Mutating a helical minibinder against a thioesterase

The target is a thioesterase from Betaproteobacteria, possibly one domain of a larger protein. All structures and outcomes here are computed, with prediction rather than an assay deciding each verdict.

Target sequence: MSDAIFTQSVEVRWADLDANQHMRHSAYADLCTHARLGWLSHHGFAGQDFARLGLGPVLFQESTDYFREVHLGERLEISLRLEAATPDYGRWKIRQDMHKADGSLAATHRVYGAWLNLAERKLAPPSAGLMAIFASLARVDFSSLPQPQYQ

Starting binder: SLRYDFSDFSGSPAARRLKAWYEAFLAMVERNKDELSPETIEKYKEQLIEEAEEMAPDDPEAVELLKEGLEEI

This is the structural model for those sequences.
Amino acid sequence: MSDAIFTQSVEVRWADLDANQHMRHSAYADLCTHARLGWLSHHGFAGQDFARLGLGPVLFQESTDYFREVHLGERLEISLRLEAATPDYGRWKIRQDMHKADGSLAATHRVYGAWLNLAERKLAPPSAGLMAIFASLARVDFSSLPQPQYQ
Amino acid sequence: SLRYDFSDFSGSPAARRLKAWYEAFLAMVERNKDELSPETIEKYKEQLIEEAEEMAPDDPEAVELLKEGLEEI
Repeated sequence: MSDAIFTQSVEVRWADLDANQHMRHSAYADLCTHARLGWLSHHGFAGQDFARLGLGPVLFQESTDYFREVHLGERLEISLRLEAATPDYGRWKIRQDMHKADGSLAATHRVYGAWLNLAERKLAPPSAGLMAIFASLARVDFSSLPQPQYQ
Repeated sequence: SLRYDFSDFSGSPAARRLKAWYEAFLAMVERNKDELSPETIEKYKEQLIEEAEEMAPDDPEAVELLKEGLEEI
């Protein structure tokens, strides 16, 4: 098993700021979404692949804990780690820590999600490939979720 | 804990992803063997092979190595 933590480096841009010259609260979630999509794309799951599979990720919940303000031109390192999953990875919780260049923690973003069958608009299991890449994520405070039943 | 050594495999970026898929699948099975039936595991093997064939059409050797590794699980 790889111990490597997937990270995405992003630069804070003017569009990410509020009127006080600090990163907007919504920008944290937007950058974290960008990092998750980058991770999926890196492993062969971009938009066309989801269309071919007939699946898409959906979120039930997301939250952000803010610890330090972030300013224009700063770089953030955004990590992805698995905090929880069902045995088949049909439900999952991902924790994303956003660190400044000096290593300090600026924010922690969490998502709770699942997979949607796009044609039927019903929750569905992941593909075997999606299951595999979720299993490859480094873990943090990991807990098991009960296996879902699909209809 | 890997059953196959992919160290000599020098394929495309997709081939490197197939090696990572195998490693992750093995770990998933070992972590969840008490929760997943053997029938479910075999179904997932078949699905992984089909996805690999779609993802790496130009690297049949990598797909064959994946198949061989999955047979040992």

The 73-residue binder meets the target with its first two helices. On helix 1, R17 lies against target G44, W21 against target F45 and G129, and A24 against target A132 and S136. Farther along, M28 touches target Y89, M131 and A135, and R31 hydrogen-bonds to the backbone of target A135. On helix 2, Y44 and L48 rest on target M131 and A128, while E51 hydrogen-bonds to target S127 and the backbone of A128 and G129. Mutations are always in the binder, and each mutant is compared with the parent sequence, the best design up to that point.

Should E51I be made, recognition of the target is predicted to deteriorate. The glutamate meets target S127, A128 and G129 where a helix begins, and a carboxylate is well suited to capping the free backbone NH groups at such a spot. Isoleucine cannot accept these hydrogen bonds, which may be why the mutant has no reliable placement on the target.

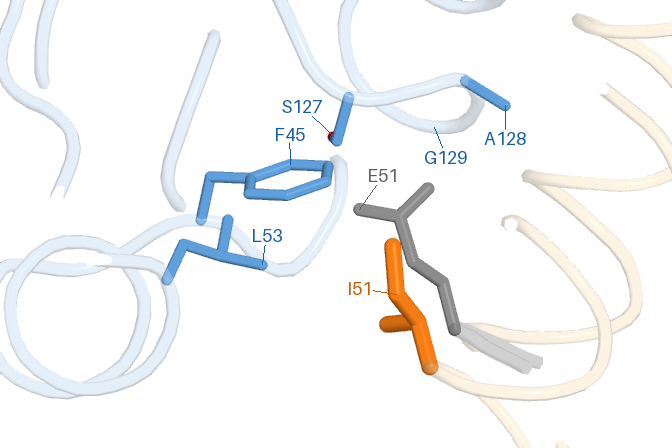
E51I near target S127, A128 and G129, with the old side chain gray, the new one orange and target residues blue. Here and below, any dashes link polar atoms that lie close in one sampled model; the text follows the consensus of the predictions, so the two can differ.

The effect of M28Q with E54D on predicted binding is neutral. Glutamine gives up methionine's contacts with target Y89 and M131, keeps A135 and adds A132. Position 54 only grazes target R52 with either acid. The parent sequence stays.

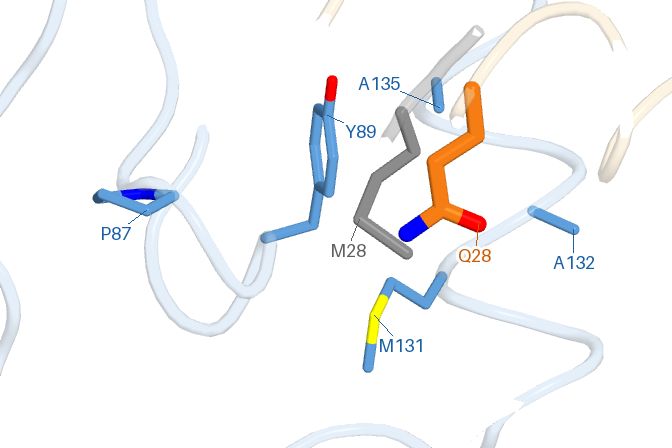
M28Q with target Y89, M131, A132 and A135.

For the A27T mutant, we'd expect stronger binding than the parent sequence's. Alanine touches target M1, whereas threonine settles against target S136. Its small, partly polar side chain plausibly suits a serine neighbor. A27T is carried forward.

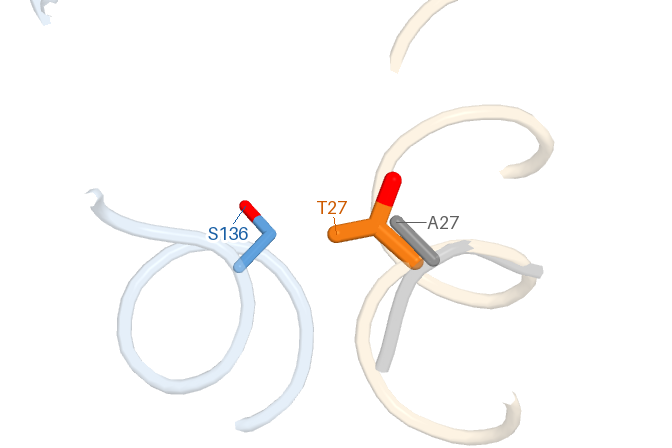
A27T beside target S136, with the old binder overlaid on the new pose.

Y44R with E51Y draws a binding prediction of greatly weakened, and the complex cannot be modelled with confidence. Arginine puts a charge where tyrosine covered the nonpolar target M131. At 51, a bulky ring replaces the carboxylate bonded to target S127, A128 and G129. Either mutation could be responsible.

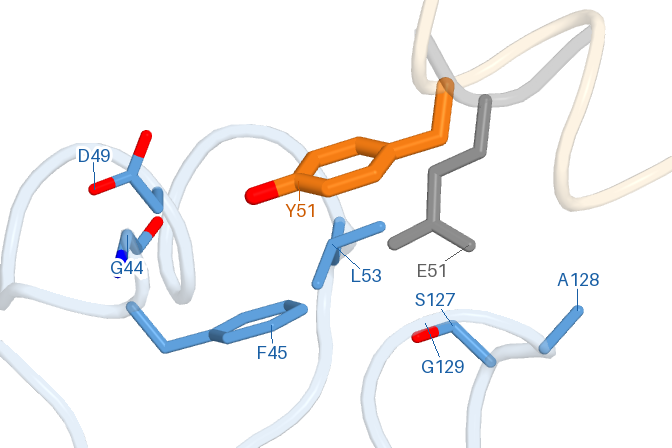
E51Y among target L53, S127, A128 and G129.

If A24R is introduced, predicted recognition falls sharply. In the parent sequence, the alanine's methyl group sits against target A132 and I133. A long, charged side chain probably has no room there, and no dependable binding mode emerges.

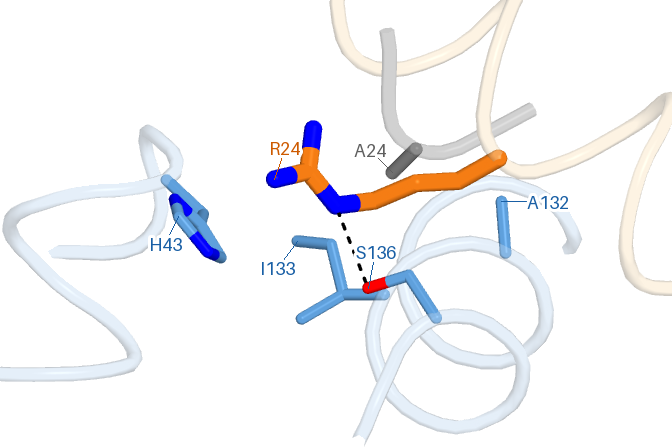
A24R with target H43, A132, I133 and S136.

The effect of N32L on modelled binding is favorable. Asparagine brushes target Y89 and R139, and leucine brushes these and A135. Such faint contacts explain little, though leucine's greasier surface and greater helix propensity may help. N32L joins the parent sequence.

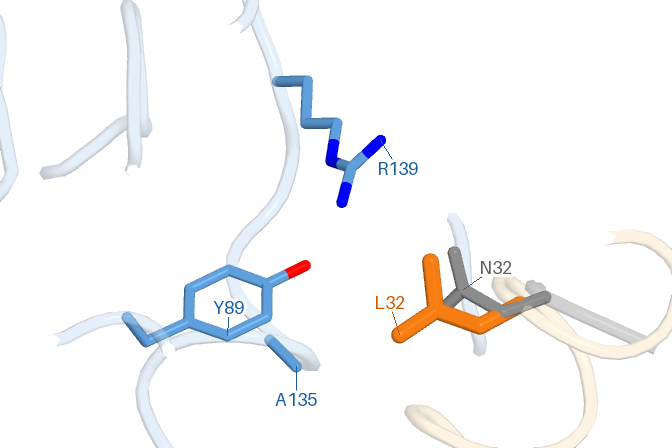
N32L near target Y89, A135 and R139.

With A20S and Q47E together, we'd expect binding to be stronger. Serine touches target H43 more lightly than alanine did, and position 47 still only skims target A128. Elsewhere, binder M55 gains a contact with target D49, while binder M28 loses target A132 and binder R31 loses its bond to the target S136 backbone. These shifts do not clearly account for the gain, and neither mutation can be credited alone. Both are kept.

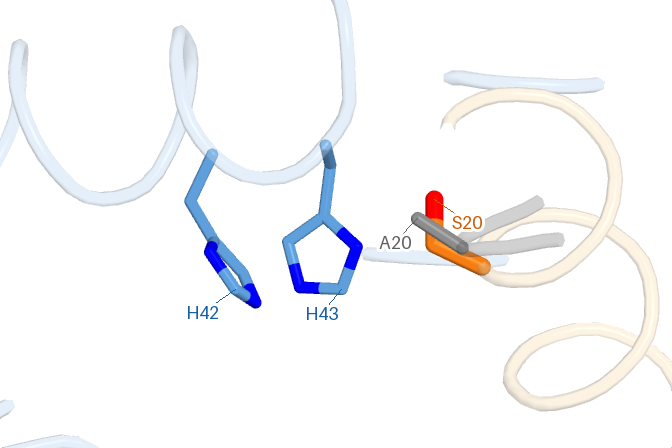
A20S beside target H42 and H43.

For A24W, the computed call is much weaker binding. The mutant finds no trustworthy pose. Tryptophan is nonpolar like alanine but far larger, which suggests that space against target A132 and I133 is the limit.

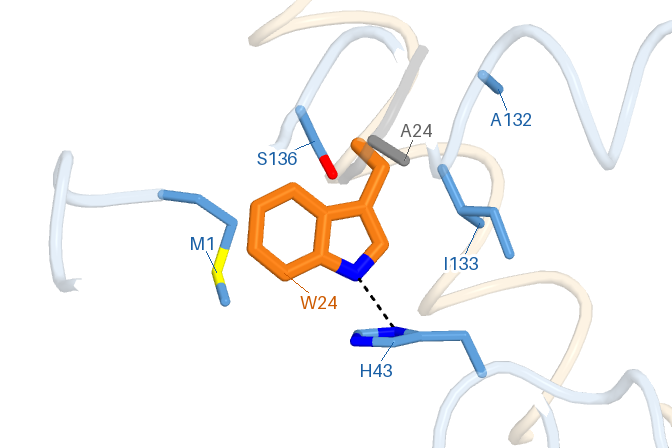
A24W with target H43, A132, I133 and S136.

Should R17V and R31W be made, recognition is predicted to continue about unaltered. Valine still touches target G44 but cannot keep arginine's salt bridge to target D49, and binder M55 also loses D49. Tryptophan trades backbone hydrogen bonds to target A135 and L137 for nonpolar contact with A135, S136 and L137, and removes a positive charge from beside target R139. Gains and losses may cancel, and neither mutation is kept.

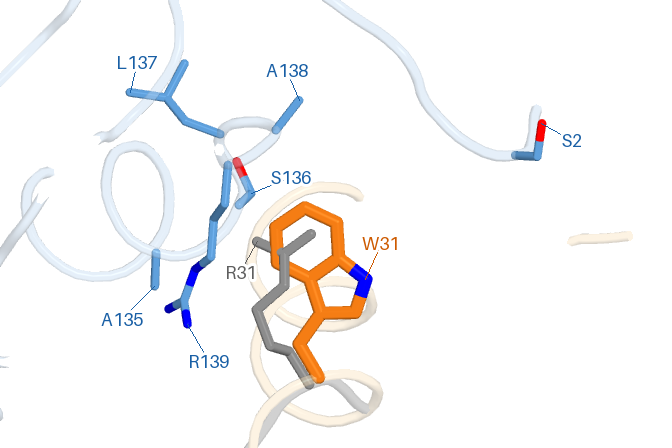
R31W along target A135, S136, L137 and R139.

The effect of L32W on predicted binding is strongly detrimental. Tryptophan leans on target R139, where leucine only brushed Y89 and R139. Binder R31 regains its bond to the target S136 backbone but loses R139, while binder M28 and M55 lose target M131 and D49, respectively. The large ring seems to win its contact by unsettling the wider interface.

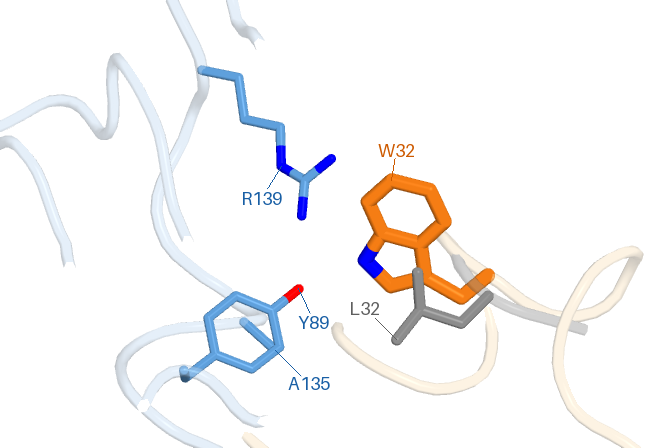
L32W near target Y89, A135 and R139.

For the R17L and E51V mutant, we'd expect far weaker binding than the parent sequence's, and its placement is uncertain. Both the salt bridge to target D49 and the hydrogen bonds to target S127, A128 and G129 become impossible. Since R17V was tolerated in its pair and E51I hurt alone, position 51 is the likelier cause.

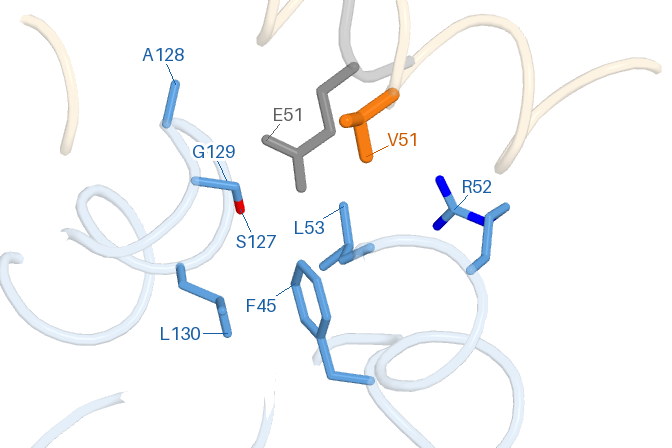
E51V among target L53, S127, A128 and G129.

M55L with E72L gets a predicted verdict of essentially unchanged. Leucine at 55 keeps target L53 and swaps D49 for R52, while position 72, on helix 3, stays clear of the target. Binder R3 gains target M1 and binder R31 bonds to the target S136 backbone, with no net benefit. The parent sequence stands.

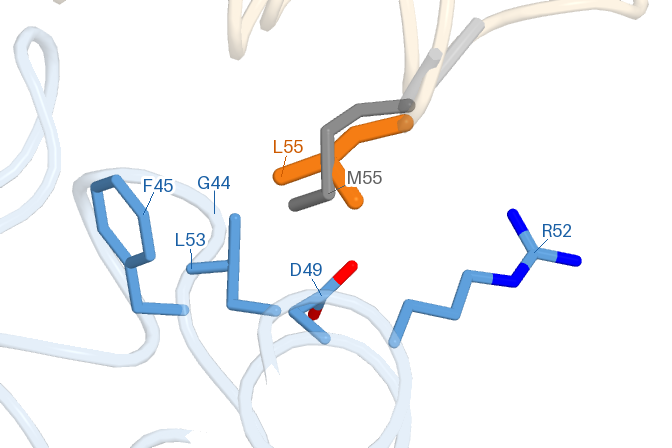
M55L with target D49, R52 and L53.

If S20T and E47F are introduced, predicted recognition deteriorates badly, leaving no credible model of the complex. The old side chains only graze target H43 and A128, so lost contacts say little. A branched threonine could crowd H43, or the phenyl ring could disturb the fit near A128, but the pair does not separate these possibilities.

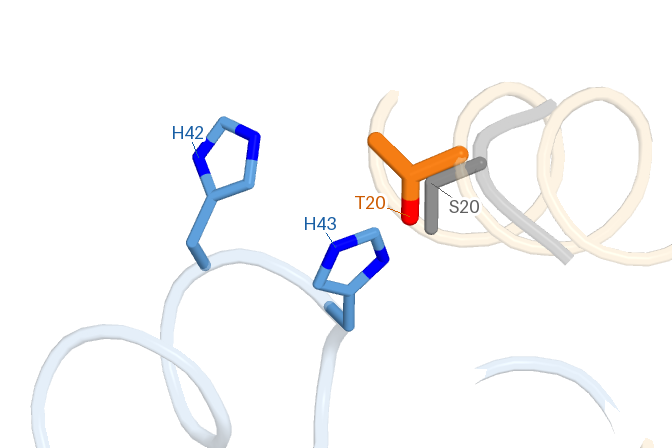
S20T beside target H42 and H43.

The effect of R17D with L32V on modelled binding is very unfavorable. Aspartate still touches target G44, but replaces the partner of target D49 with a charge that may repel it. Valine loses leucine's light contacts with target Y89 and R139. Binder R31 exchanges its R139 contact for a bond to the target S136 backbone, and binder M55 loses target D49.

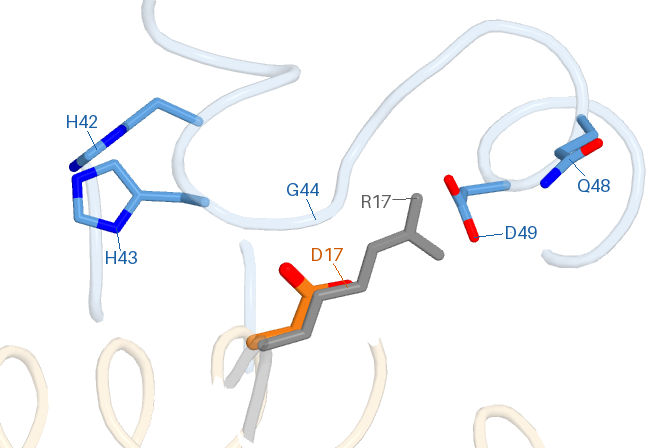
R17D near target H43, G44 and D49.

For R3K with L32V, we'd expect weaker binding than the parent sequence's. Position 3, in a loop, makes no lasting target contact either way. Valine again fails to reach the target, and binder M55 again loses target D49. Suspicion falls on the shorter, less helix-friendly valine, and the milder drop hints that R17D added to the previous mutant's loss.

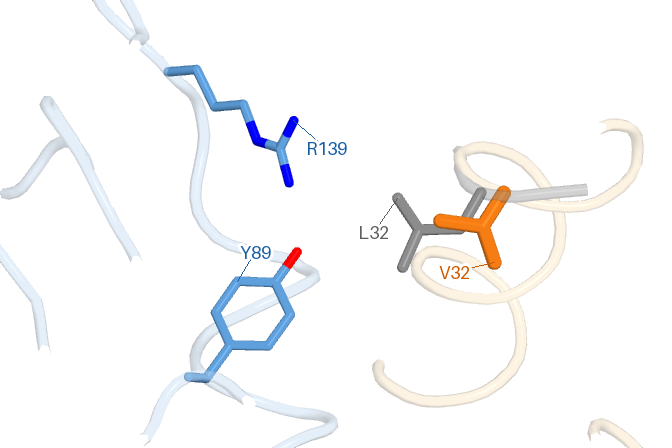
L32V with target Y89 and R139.

With F25Y, the computed call is weakened binding. Phenylalanine rests on target A132, but tyrosine hardly reaches it. The added hydroxyl may be awkward in these nonpolar surroundings and shift the ring.

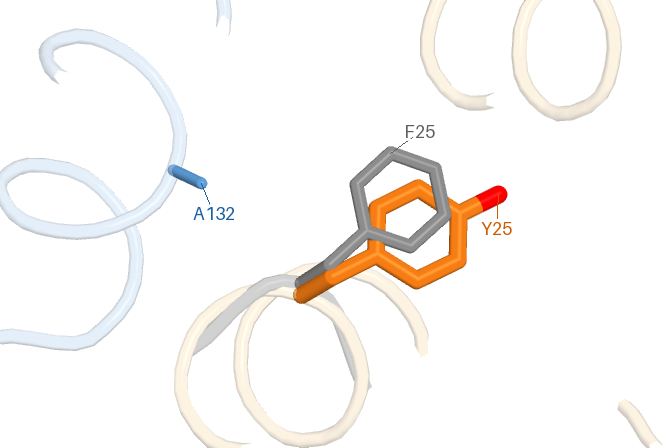
F25Y beside target A132.

Should A14G and Y44L be made, recognition is predicted to improve. Position 14 has no persistent target contact before or after. Leucine keeps tyrosine's contact with target M131, and binder M28 regains target A132. A compact aliphatic side chain may let the helices seat better, although the glycine's share is unknown. Both enter the parent sequence.

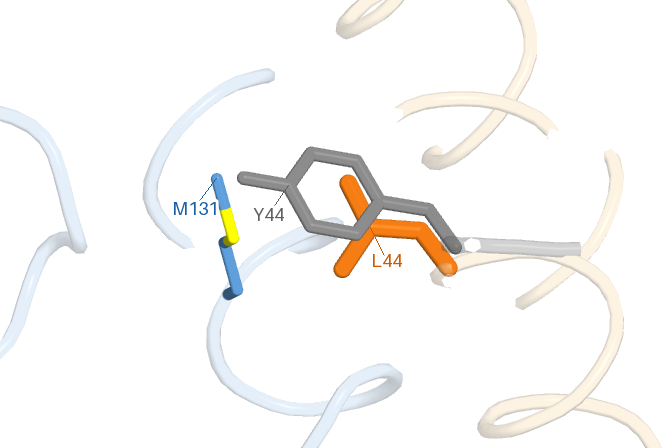
Y44L against target M131.

The effect of A24F on predicted binding is severely detrimental. Phenylalanine keeps target A132 and I133 and adds H43 and S136, while binder R17 loses a hydrogen bond to the target G44 backbone. Touching more residues is no advantage here, probably because the ring wedges the helices apart.

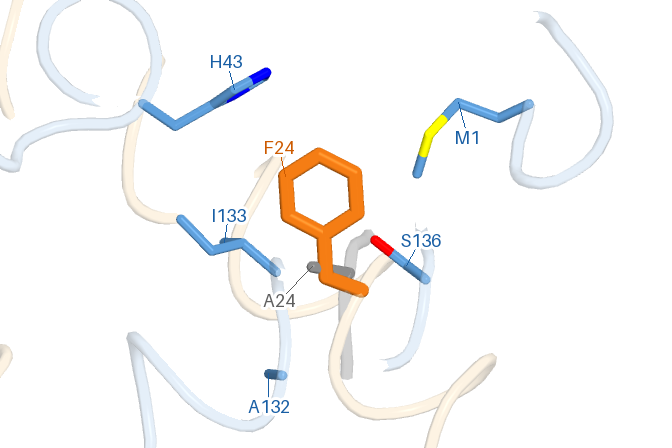
A24F among target H43, A132, I133 and S136.

For A24R with L48M, we'd expect much weaker binding, and no convincing pose is found. Arginine again replaces the alanine that fits against target A132 and I133, which was enough to cause a large drop earlier. Methionine replaces the leucine on target A128, but its own effect cannot be read.

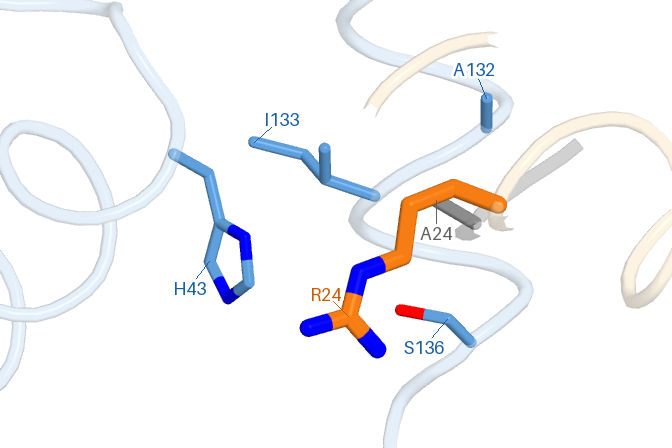
A24R next to target H43, A132, I133 and S136.

The best design overall carries A14G, A20S, A27T, N32L, Y44L and Q47E. It is predicted to bind far better than the starting design, with a confidently modelled interface.

Final binder: SLRYDFSDFSGSPGARRLKSWYEAFLTMVERLKDELSPETIEKLKEELIEEAEEMAPDDPEAVELLKEGLEEI

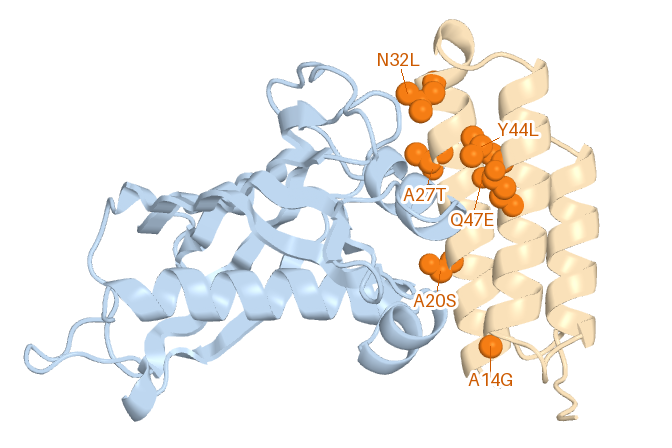
The final complex, with the target pale blue, the binder pale orange and side chains that differ from the start as orange spheres.

The predictions favor a binder that lies close along the target helix from A128 to S136. Binder position 51 wants glutamate, bonded to target S127 and the backbone of A128 and G129, and position 24 wants the tiny alanine against target A132 and I133. Around these, the favored design places F25, M28, L44 and L48 on the nonpolar stretch of target A128, M131, A132 and A135, with threonine at 27 on target S136 and leucine at 32 against target Y89.

At the edges, binder S20 and W21 hydrogen-bond to target H43, and binder W21 and M55 cover target F45. Binder R17 pairs with target D49, and binder R31 with target D3 and the backbone from A135 to L137, though both arginines could be replaced together at little predicted cost. The predictions argue against bulk at 24, loss of the carboxylate at 51, tyrosine at 25 and tryptophan at 32. On the weaker evidence of paired mutations, they also disfavor valine at 32, an acid at 17, and enlarging 20 and 47 together.